Reshaping an antibody interface against an HNH nuclease domain

An aromatic phenylalanine ring, set at the end of a helix and met by both antibody chains, is the landmark of this site. The target is an HNH nuclease domain-containing protein from Thiotrichaceae, possibly just one domain of it. All structures and binding effects here come from calculation, with no measurement behind them.

Target sequence: MYRARLQAQLKSLSTVNPTTQCWEWQGQISNSGRGRIMIQDDGMPRTVGADDASYIAFFDAIPLKMLVRQTCGNRLCINPEHLELMQLP

Starting antibody Fv: VH: EVQLVESGAEVKKPGASVKVSCKASGYIFTGGMMHWVRQAPGQRLEWMGWILPMVGIAKYSQKFQDRVTITRDTSASTAYMELSSLRSEDTAIYYCARLRIYPPGGGGGGGGGGLAYWGQGTLVTVSS VL: QSALTQPASVSGSPGQSITISCTGTSSDVEYYKYISWFQQHPGKAPKLMLYDNSKRPSGVSSRFSGSKSGNTASLTISGLQAEDEADYYCSSKGRGHIIVFGGGTKLTVL

Backbone model:
């Protein structure tokens, strides 16, 4: 229920690049140059990376000691097909 | 109550195609990744692929990727699995299955990977 | 393709405890580190008994417990009952959210 609404929100706040198929984030951007978005976490608002939000919305919670990275090299891409998990350094 | 209702059993000849449907209810269809799993008689469960219904992005098992197509119709809350160039070894029960509902951002184990909801299965028989 | 190895069969008597193992032989299993267990009676769809190595869905008896150490996950069924006679499958999620199933274990309750 909430997941479907978050998926729709994320898609609406991005623009598809027709060459790369990246979903380029159009919402707020953090000081580090990463997309950011407010989500509901058990009824409490919480700000997370837009790429993290996309991974969670389309796939699953992010495991401990792992992080989401783009496979496409575009830091503002949130296309779930362009997201993978990596171990924390 | 989440329900997955699959189309009826099918009998096919070698070389034909089959398209199995899986109608979902009790949740917002576009929010749930859908998997397809098959089981030949007396054999293990075998993953075939998944689809993200909101956007239609699908991924397939290497074994099936040349012959399987997974699609959906969001207005009908229905996923489809089509298998082409059927062989006798494709005789199996074909299941659609969906992960547990897992809240976004929850700090749980992060797997979310339990296939909690299964269709009743569709028997596809391939014989000459 | 990744593989999960289970014993072909196990048996126990009513009231006993048994353990079914599931051993990963692939980096994909180790990468995600989470195992699910399914019970399947003849002619029925699989039923999720455990997820995330040890968590029980609502409605699953506490007689079913799970653990994981290294590449080996275990399903333990305590207080065996005749209705526990079924096939049991482990599964894991690999890279790209693929699903890998074990070969299955037939549990016989004698």
């Amino acid at each position: 229920m909430y997941r479907a609404r978050l998926q729709a929100q994320l898609k609406s706040l991005s623009t598809v690049n027709p060459t790369t198929q990246c979903w380029e984030w159009q919402g707020q951007i953090s000081n580090s140059g990463r997309g950011r978005i407010m989500i509901q976490d058990d009824g409490m608002p919480r700000t997370v990376g837009a790429d993290d939000a996309s991974y969670i919305a389309f796939f699953d919670a992010i495991p401990l000691k792992m992080l989401v990275r783009q496979t496409c090299g575009n830091r503002l891409c949130i296309n779930p097909e362009h997201l993978e998990l990596m171990q924390l350094p | 109550e989440v329900q997955l209702v699959e189309s009826g059993a099918e009998v096919k000849k070698p070389g034909a195609s089959v398209k199995v449907s899986c109608k979902a209810s009790g949740y917002i269809f576009t929010g749930g990744m859908m998997h397809w799993v098959r089981q030949a008689p007396g054999q293990r469960l075998e993953w075939m692929g998944w689809i993200l219904p909101m956007v239609g992005i699908a991924k397939y098992s290497q074994k099936f990727q040349d012959r399987v197509t997974i699609t959906r119709d969001t207005s009908a809350s229905t996923a489809y699995m089509e298998l082409s160039s059927l062989r006798s070894e494709d005789t199996a029960i074909y299941y659609c299955a969906r992960l547990r509902i897992y809240p976004p951002g929850g700090g749980g184990g992060g797997g979310g990977g339990g296939l909690a909801y299964w269709g009743q299965g569709t028997l596809v028989t391939v014989s000459s | 393709q990744s593989a999960l190895t289970q014993p072909a069969s196990v048996s126990g008597s009513p009231g006993q405890s048994i353990t079914i193992s599931c051993t990963g032989t692939s980096s994909d299993v180790e990468y995600y580190k989470y195992i699910s267990w399914f019970q399947q009676h003849p002619g029925k769809a699989p039923k999720l008994m455990l997820y995330d190595n040890s968590k029980r869905p609502s409605g699953v008896s506490s007689r079913f417990s799970g653990s994981k150490s290294g590449n080996t996950a275990s399903l333990t069924i305590s207080g065996l009952q005749a209705e526990d006679e079924a096939d049991y499958y482990c599964s894991s999620k690999g890279r790209g959210h693929i699903i890998v199933f074990g070969g299955g274990t037939k549990l016989t309750v004698l």

Numbering is sequential along each chain. Antibody positions are marked heavy or light, and other residues belong to the target. That phenylalanine is F59, initially contacted by heavy M33, W50 and L52 and by light H97. Nearby, light K93 and R95 form salt bridges with target D60 and E84. Each variant is built on, and compared with, the best so far, called the working design.

1. Light H97Q is predicted to be strongly advantageous. In CDR-L3, glutamine keeps histidine's hydrogen bond to target Y55 and its contact with F59, but stops packing against Y55. Heavy M54 also reaches target A4. A flexible amide may fit better than a ring, though the contacts hardly explain so large a gain. The change enters the working design.

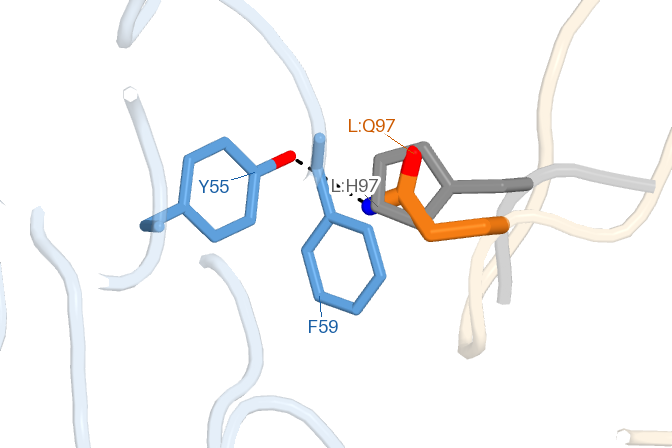
Light H97Q beside target Y55 and F59, with the old side chain gray, the new one orange and target residues blue. Here and below, any dashes link polar atoms that lie close in one sampled model; some don't hold up in repeat predictions, and the text doesn't count them.

2. Light Y31M has a negative predicted effect. This CDR-L1 tyrosine lies against target L85 and hydrogen-bonds to its backbone. Methionine, with neither ring nor hydroxyl, finds no lasting contact, which probably accounts for the loss. Tyrosine stays.

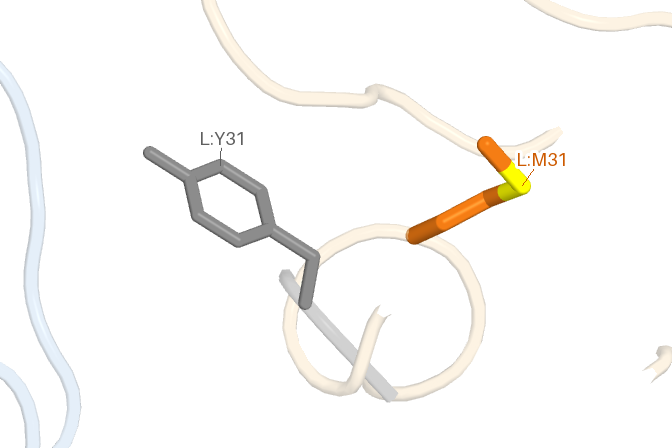
Light Y31M, with the old binder laid onto the new pose.

3. Heavy G113K is predicted to be severely damaging. The CDR-H3 glycine makes a backbone hydrogen bond to target D60. Lysine instead forms a salt bridge with E81, in a different binding pose. The original arrangement may have no room for a long side chain, and the variant is dropped.

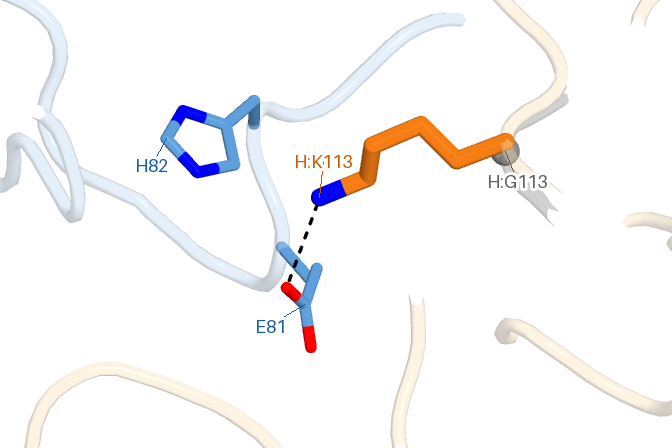
Heavy G113K near target E81 and H82, with the old binder laid onto the new pose.

4. Heavy I57A is predicted to be tolerated. Alanine in CDR-H2 still touches target E81, suggesting that isoleucine's bulk adds little. Elsewhere, heavy G105 gains a backbone hydrogen bond to R46, while heavy M54 loses A4 and heavy V55 loses F58. With no net benefit, isoleucine remains.

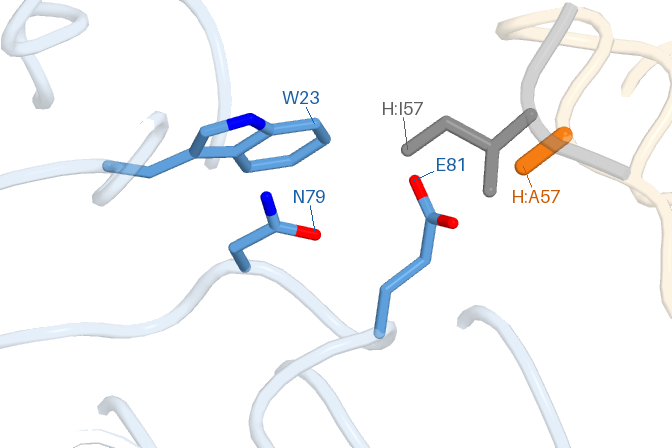
Heavy I57A with target W23, N79 and E81.

5. For heavy Y102P, the predicted effect is strongly negative. The CDR-H3 tyrosine packs and hydrogen-bonds with target R3, whereas proline ends up against T20 and H82 in another pose. Proline restricts the backbone and lacks an amide hydrogen, either of which could upset the loop. It is discarded.

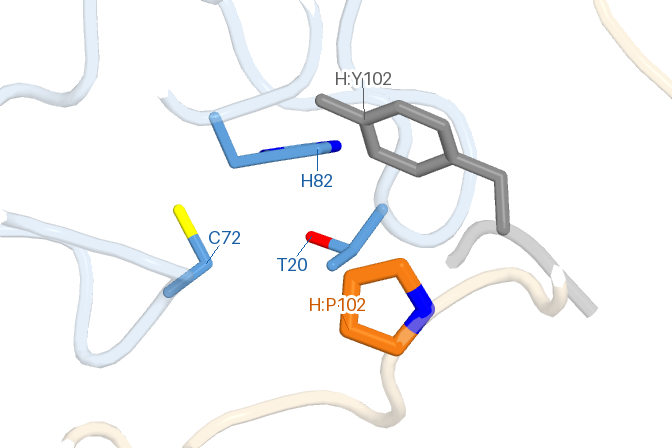
Heavy Y102P near target T20, C72 and H82, with the old binder laid onto the new pose.

6. Heavy G31L and light Y31N together are predicted to be highly damaging. Before, the CDR-H1 glycine hydrogen-bonds through its backbone to target Q7, and the tyrosine engages L85. Afterwards the antibody cannot be placed reliably, so there are no new contacts to interpret. Either change could be responsible, and neither is kept.

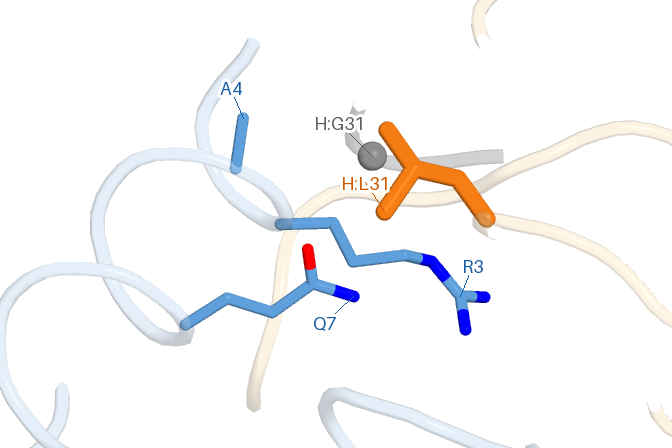
Heavy G31L beside target R3, A4 and Q7.

7. Heavy I28L is predicted to be damaging. Isoleucine in CDR-H1 covers target M1 and A4, but leucine reaches only A4, and heavy M54 loses its own contact with A4. Since the two side chains are the same size, branching probably matters. The working design is unchanged.

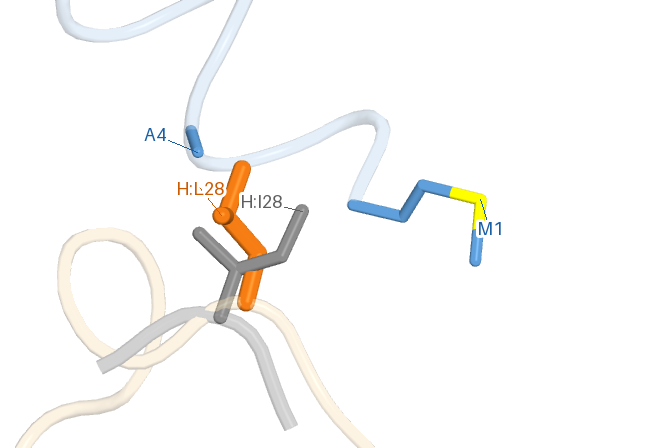
Heavy I28L with target M1 and A4.

8. Heavy G105L has a positive predicted effect. Where the CDR-H3 glycine has no consistent partner, leucine settles against target I39, D41, R46 and V48, and its backbone hydrogen-bonds to D41. Covering this partly hydrophobic, previously unused patch is the likely benefit. Leucine is carried forward.

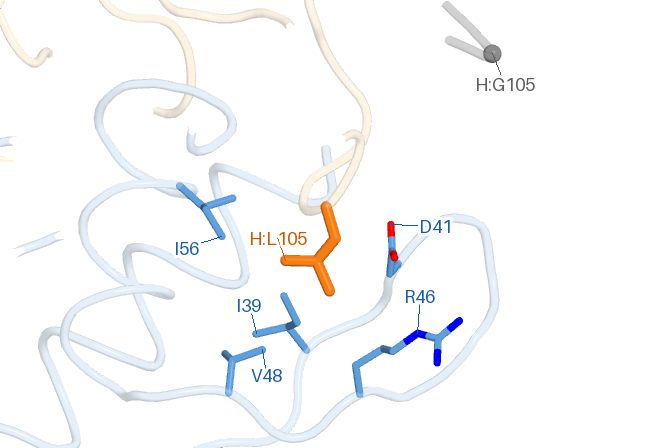
Heavy G105L among target I39, D41, R46, V48 and I56, with the old binder laid onto the new pose.

9. Heavy L105W is predicted to be neutral. Tryptophan retains target I39, D41 and V48, adds A53 and I56, and hydrogen-bonds to Y2. It gives up the R46 contact and the backbone bond to D41. The patch appears to accept either hydrophobic side chain without rewarding extra size, so leucine stays.

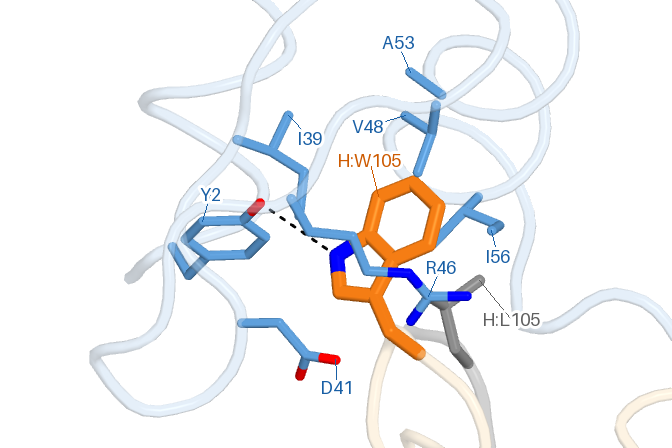
Heavy L105W among target Y2, I39, D41, R46, V48, A53 and I56.

10. Light Y31G paired with light Q97H has a strongly negative predicted effect. Glycine abandons target L85, while histidine restores the original contacts with Y55 and F59. Heavy G31 also loses its bond to Q7, and heavy M54 leaves A4. The result agrees with variants 1 and 2, but the blame cannot be apportioned. Both changes are rejected.

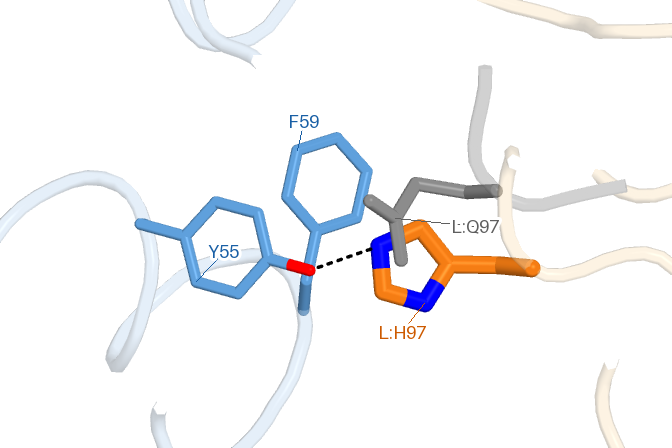
Light Q97H with target Y55 and F59.

11. Heavy Y102Q is predicted to be tolerated. Glutamine preserves a backbone hydrogen bond to target R3 while losing tyrosine's packing against D60. Set beside the proline result, this suggests that backbone shape matters more here than the ring. Tyrosine is retained.

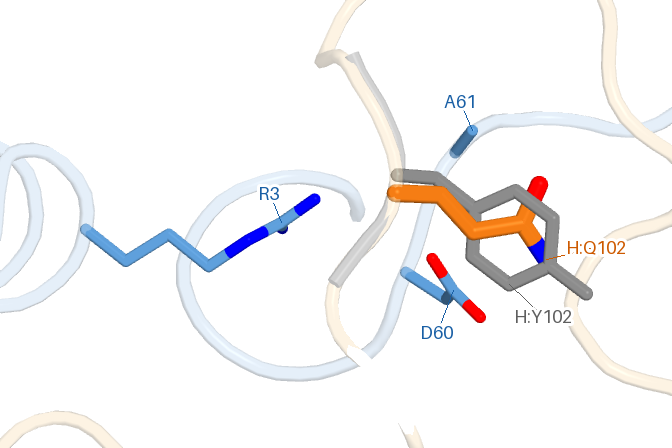
Heavy Y102Q near target R3, D60 and A61.

12. Heavy P104Y combined with light Y34I is predicted to be advantageous. In CDR-H3, the new tyrosine rests on target D42, where proline touched Y2. In CDR-L1, isoleucine keeps P63 and adds M66, a natural hydrophobic partner. Heavy L99 gains D60, heavy L105 gains I56, and heavy Y102 moves from D60 to A61. Light Y31 stops packing against L85, so that contact seems dispensable in this setting. Neither change can be credited alone, and both join the working design.

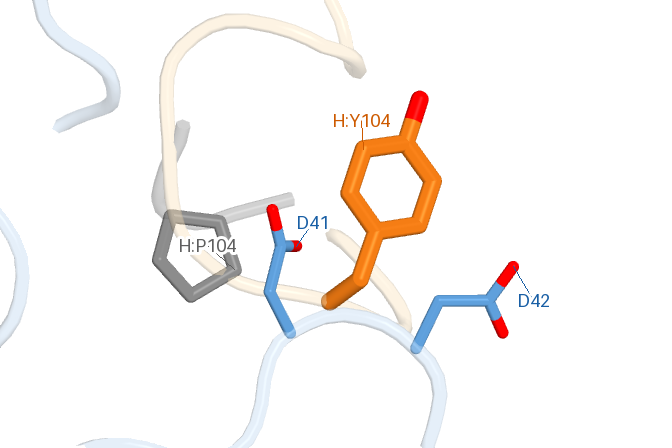
Heavy P104Y beside target D41 and D42, with the old binder laid onto the new pose.

13. Heavy I28V makes little predicted difference. Valine holds both target M1 and A4, although heavy L105 loses its backbone bond to D41. Valine and isoleucine both branch at the beta carbon, unlike leucine, which may be the shape this spot prefers. Isoleucine remains.

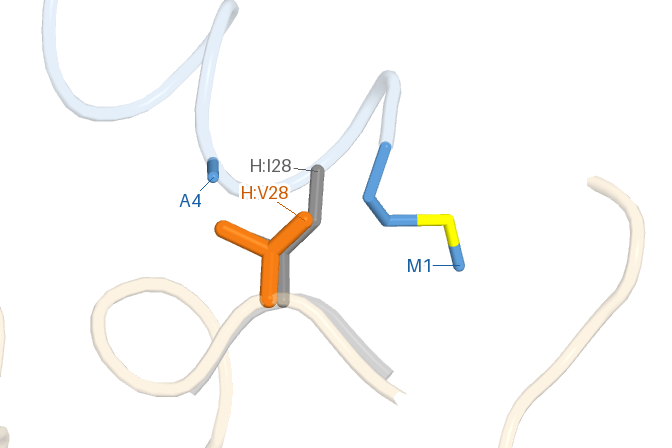
Heavy I28V with target M1 and A4.

14. The predicted effect of light Y32V is negative. This CDR-L1 tyrosine lies across target M66, E84 and L85, hydrogen-bonding to E84 and the L85 backbone. Valine, short and nonpolar, sustains none of this, and light Q97 loses a hydrogen bond to E84 too. Both reach and polarity seem useful, so tyrosine stays.

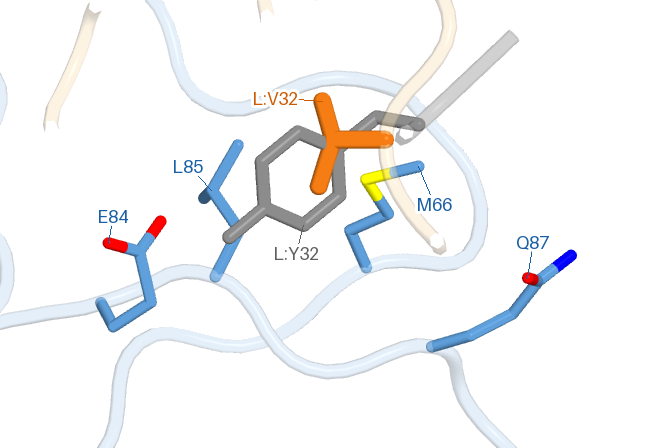
Light Y32V near target M66, E84, L85 and Q87.

15. Heavy G111Y is predicted to be damaging. The CDR-H3 glycine only grazes target D60, A61 and P63. Tyrosine packs along D60 to P63 and hydrogen-bonds to the backbone of A61 and I62, but light K93 loses its hydrogen bond to Y55. That loss, or strain in the loop, may outweigh the added contacts. Glycine is kept.

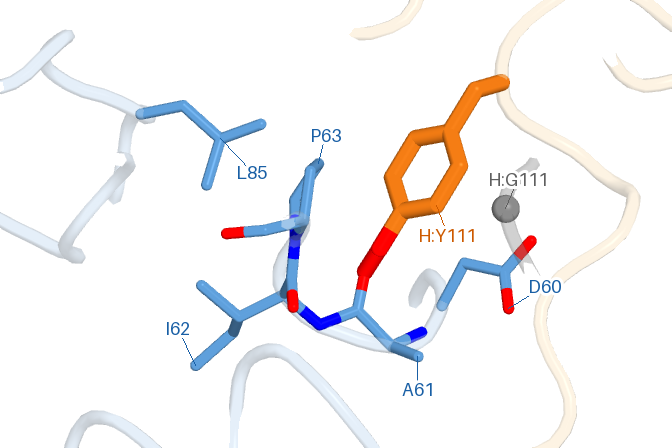
Heavy G111Y with target D60, A61, I62, P63 and L85, with the old binder laid onto the new pose.

16. Light K93Y also has a negative predicted effect. The CDR-L3 lysine hydrogen-bonds to target Y55 and pairs with D60, whereas uncharged tyrosine merely brushes D60. Light Y32, G96 and Q97 all lose hydrogen bonds to E84. Light R95 gains a salt bridge there but approaches the like-charged R69. Lysine appears to organize this polar network, and it stays.

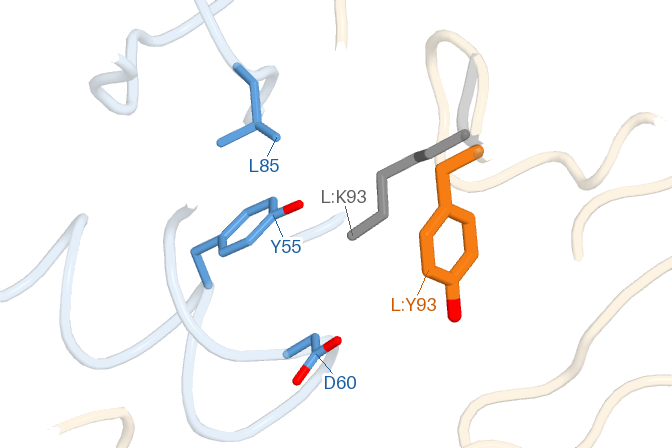
Light K93Y near target Y55, D60 and L85.

17. Heavy G107E is predicted to be tolerated. Glycine in CDR-H3 skims target R46, I62 and L64. Glutamate sits near the similarly charged D41, and heavy L105 picks up L6. The flexible loop may soften the repulsion, but the change offers no gain and is left out.

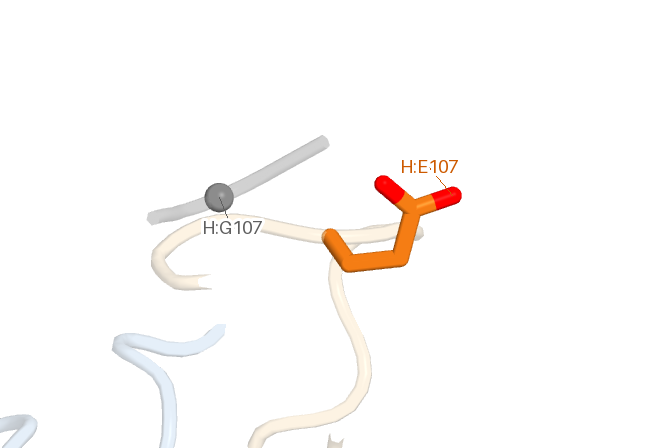
Heavy G107E, with the old binder laid onto the new pose.

18. For heavy G31R, the predicted damage is large. Glycine lightly contacts target R3, A4, Q7 and A57, while arginine presses its positive charge against R3. Heavy T30 gains a backbone bond to Q7, but heavy I28 and M54 lose A4, and heavy V55 loses W23. Crowding would fit both this result and the leucine-containing variant 6, with repulsion a possible extra cost. Glycine stays.

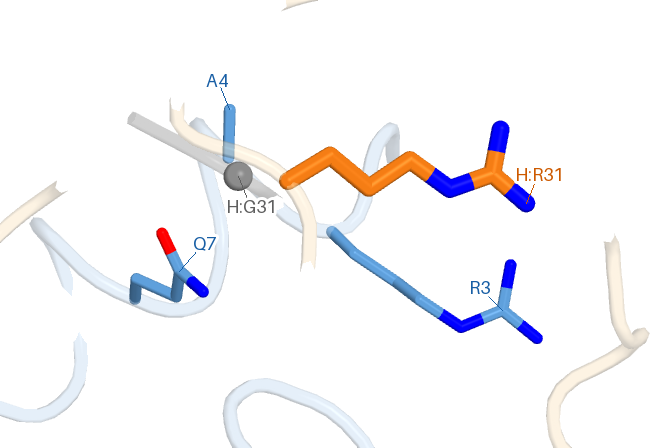
Heavy G31R beside target R3, A4 and Q7.

The best design overall is variant 12, carrying heavy P104Y and G105L with light Y34I and H97Q. It is predicted to be much better than the start, and its interface is modelled with confidence.

Final antibody Fv: VH: EVQLVESGAEVKKPGASVKVSCKASGYIFTGGMMHWVRQAPGQRLEWMGWILPMVGIAKYSQKFQDRVTITRDTSASTAYMELSSLRSEDTAIYYCARLRIYPYLGGGGGGGGGLAYWGQGTLVTVSS VL: QSALTQPASVSGSPGQSITISCTGTSSDVEYYKIISWFQQHPGKAPKLMLYDNSKRPSGVSSRFSGSKSGNTASLTISGLQAEDEADYYCSSKGRGQIIVFGGGTKLTVL

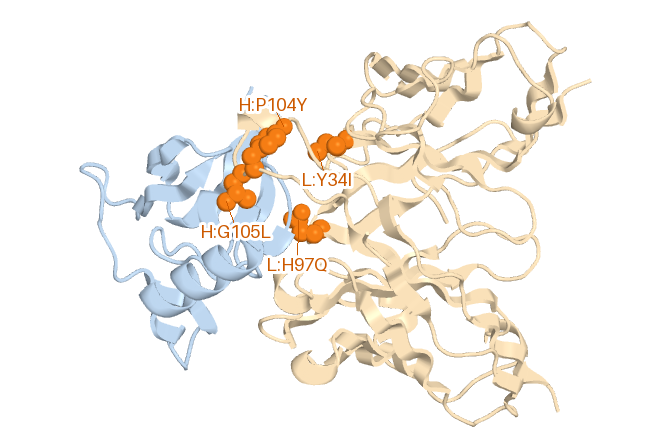
The whole final complex, with the target pale blue, the binder pale orange and side chains that differ from the start as orange spheres.

Against this target, the predictions favor hydrophobic cover around F58 and F59, supplied by heavy M33, W50, L52 and V55, although these positions are never varied. They favor a beta-branched side chain at heavy 28 for M1 and A4, and leucine or tryptophan at heavy 105 for the patch around I39. Heavy Y104 and light I34 are supported as a pair.

Around target Y55, D60, E84 and L85, the predictions favor a polar network: glutamine at light 97, lysine at light 93 and tyrosine at light 32, with tyrosine also preferred at light 31. Heavy 57 and 107 appear more forgiving. They disfavor proline at heavy 102, positive charge beside target R3, and bulky replacements for the glycines at heavy 31, 111 and 113, even when those create new contacts.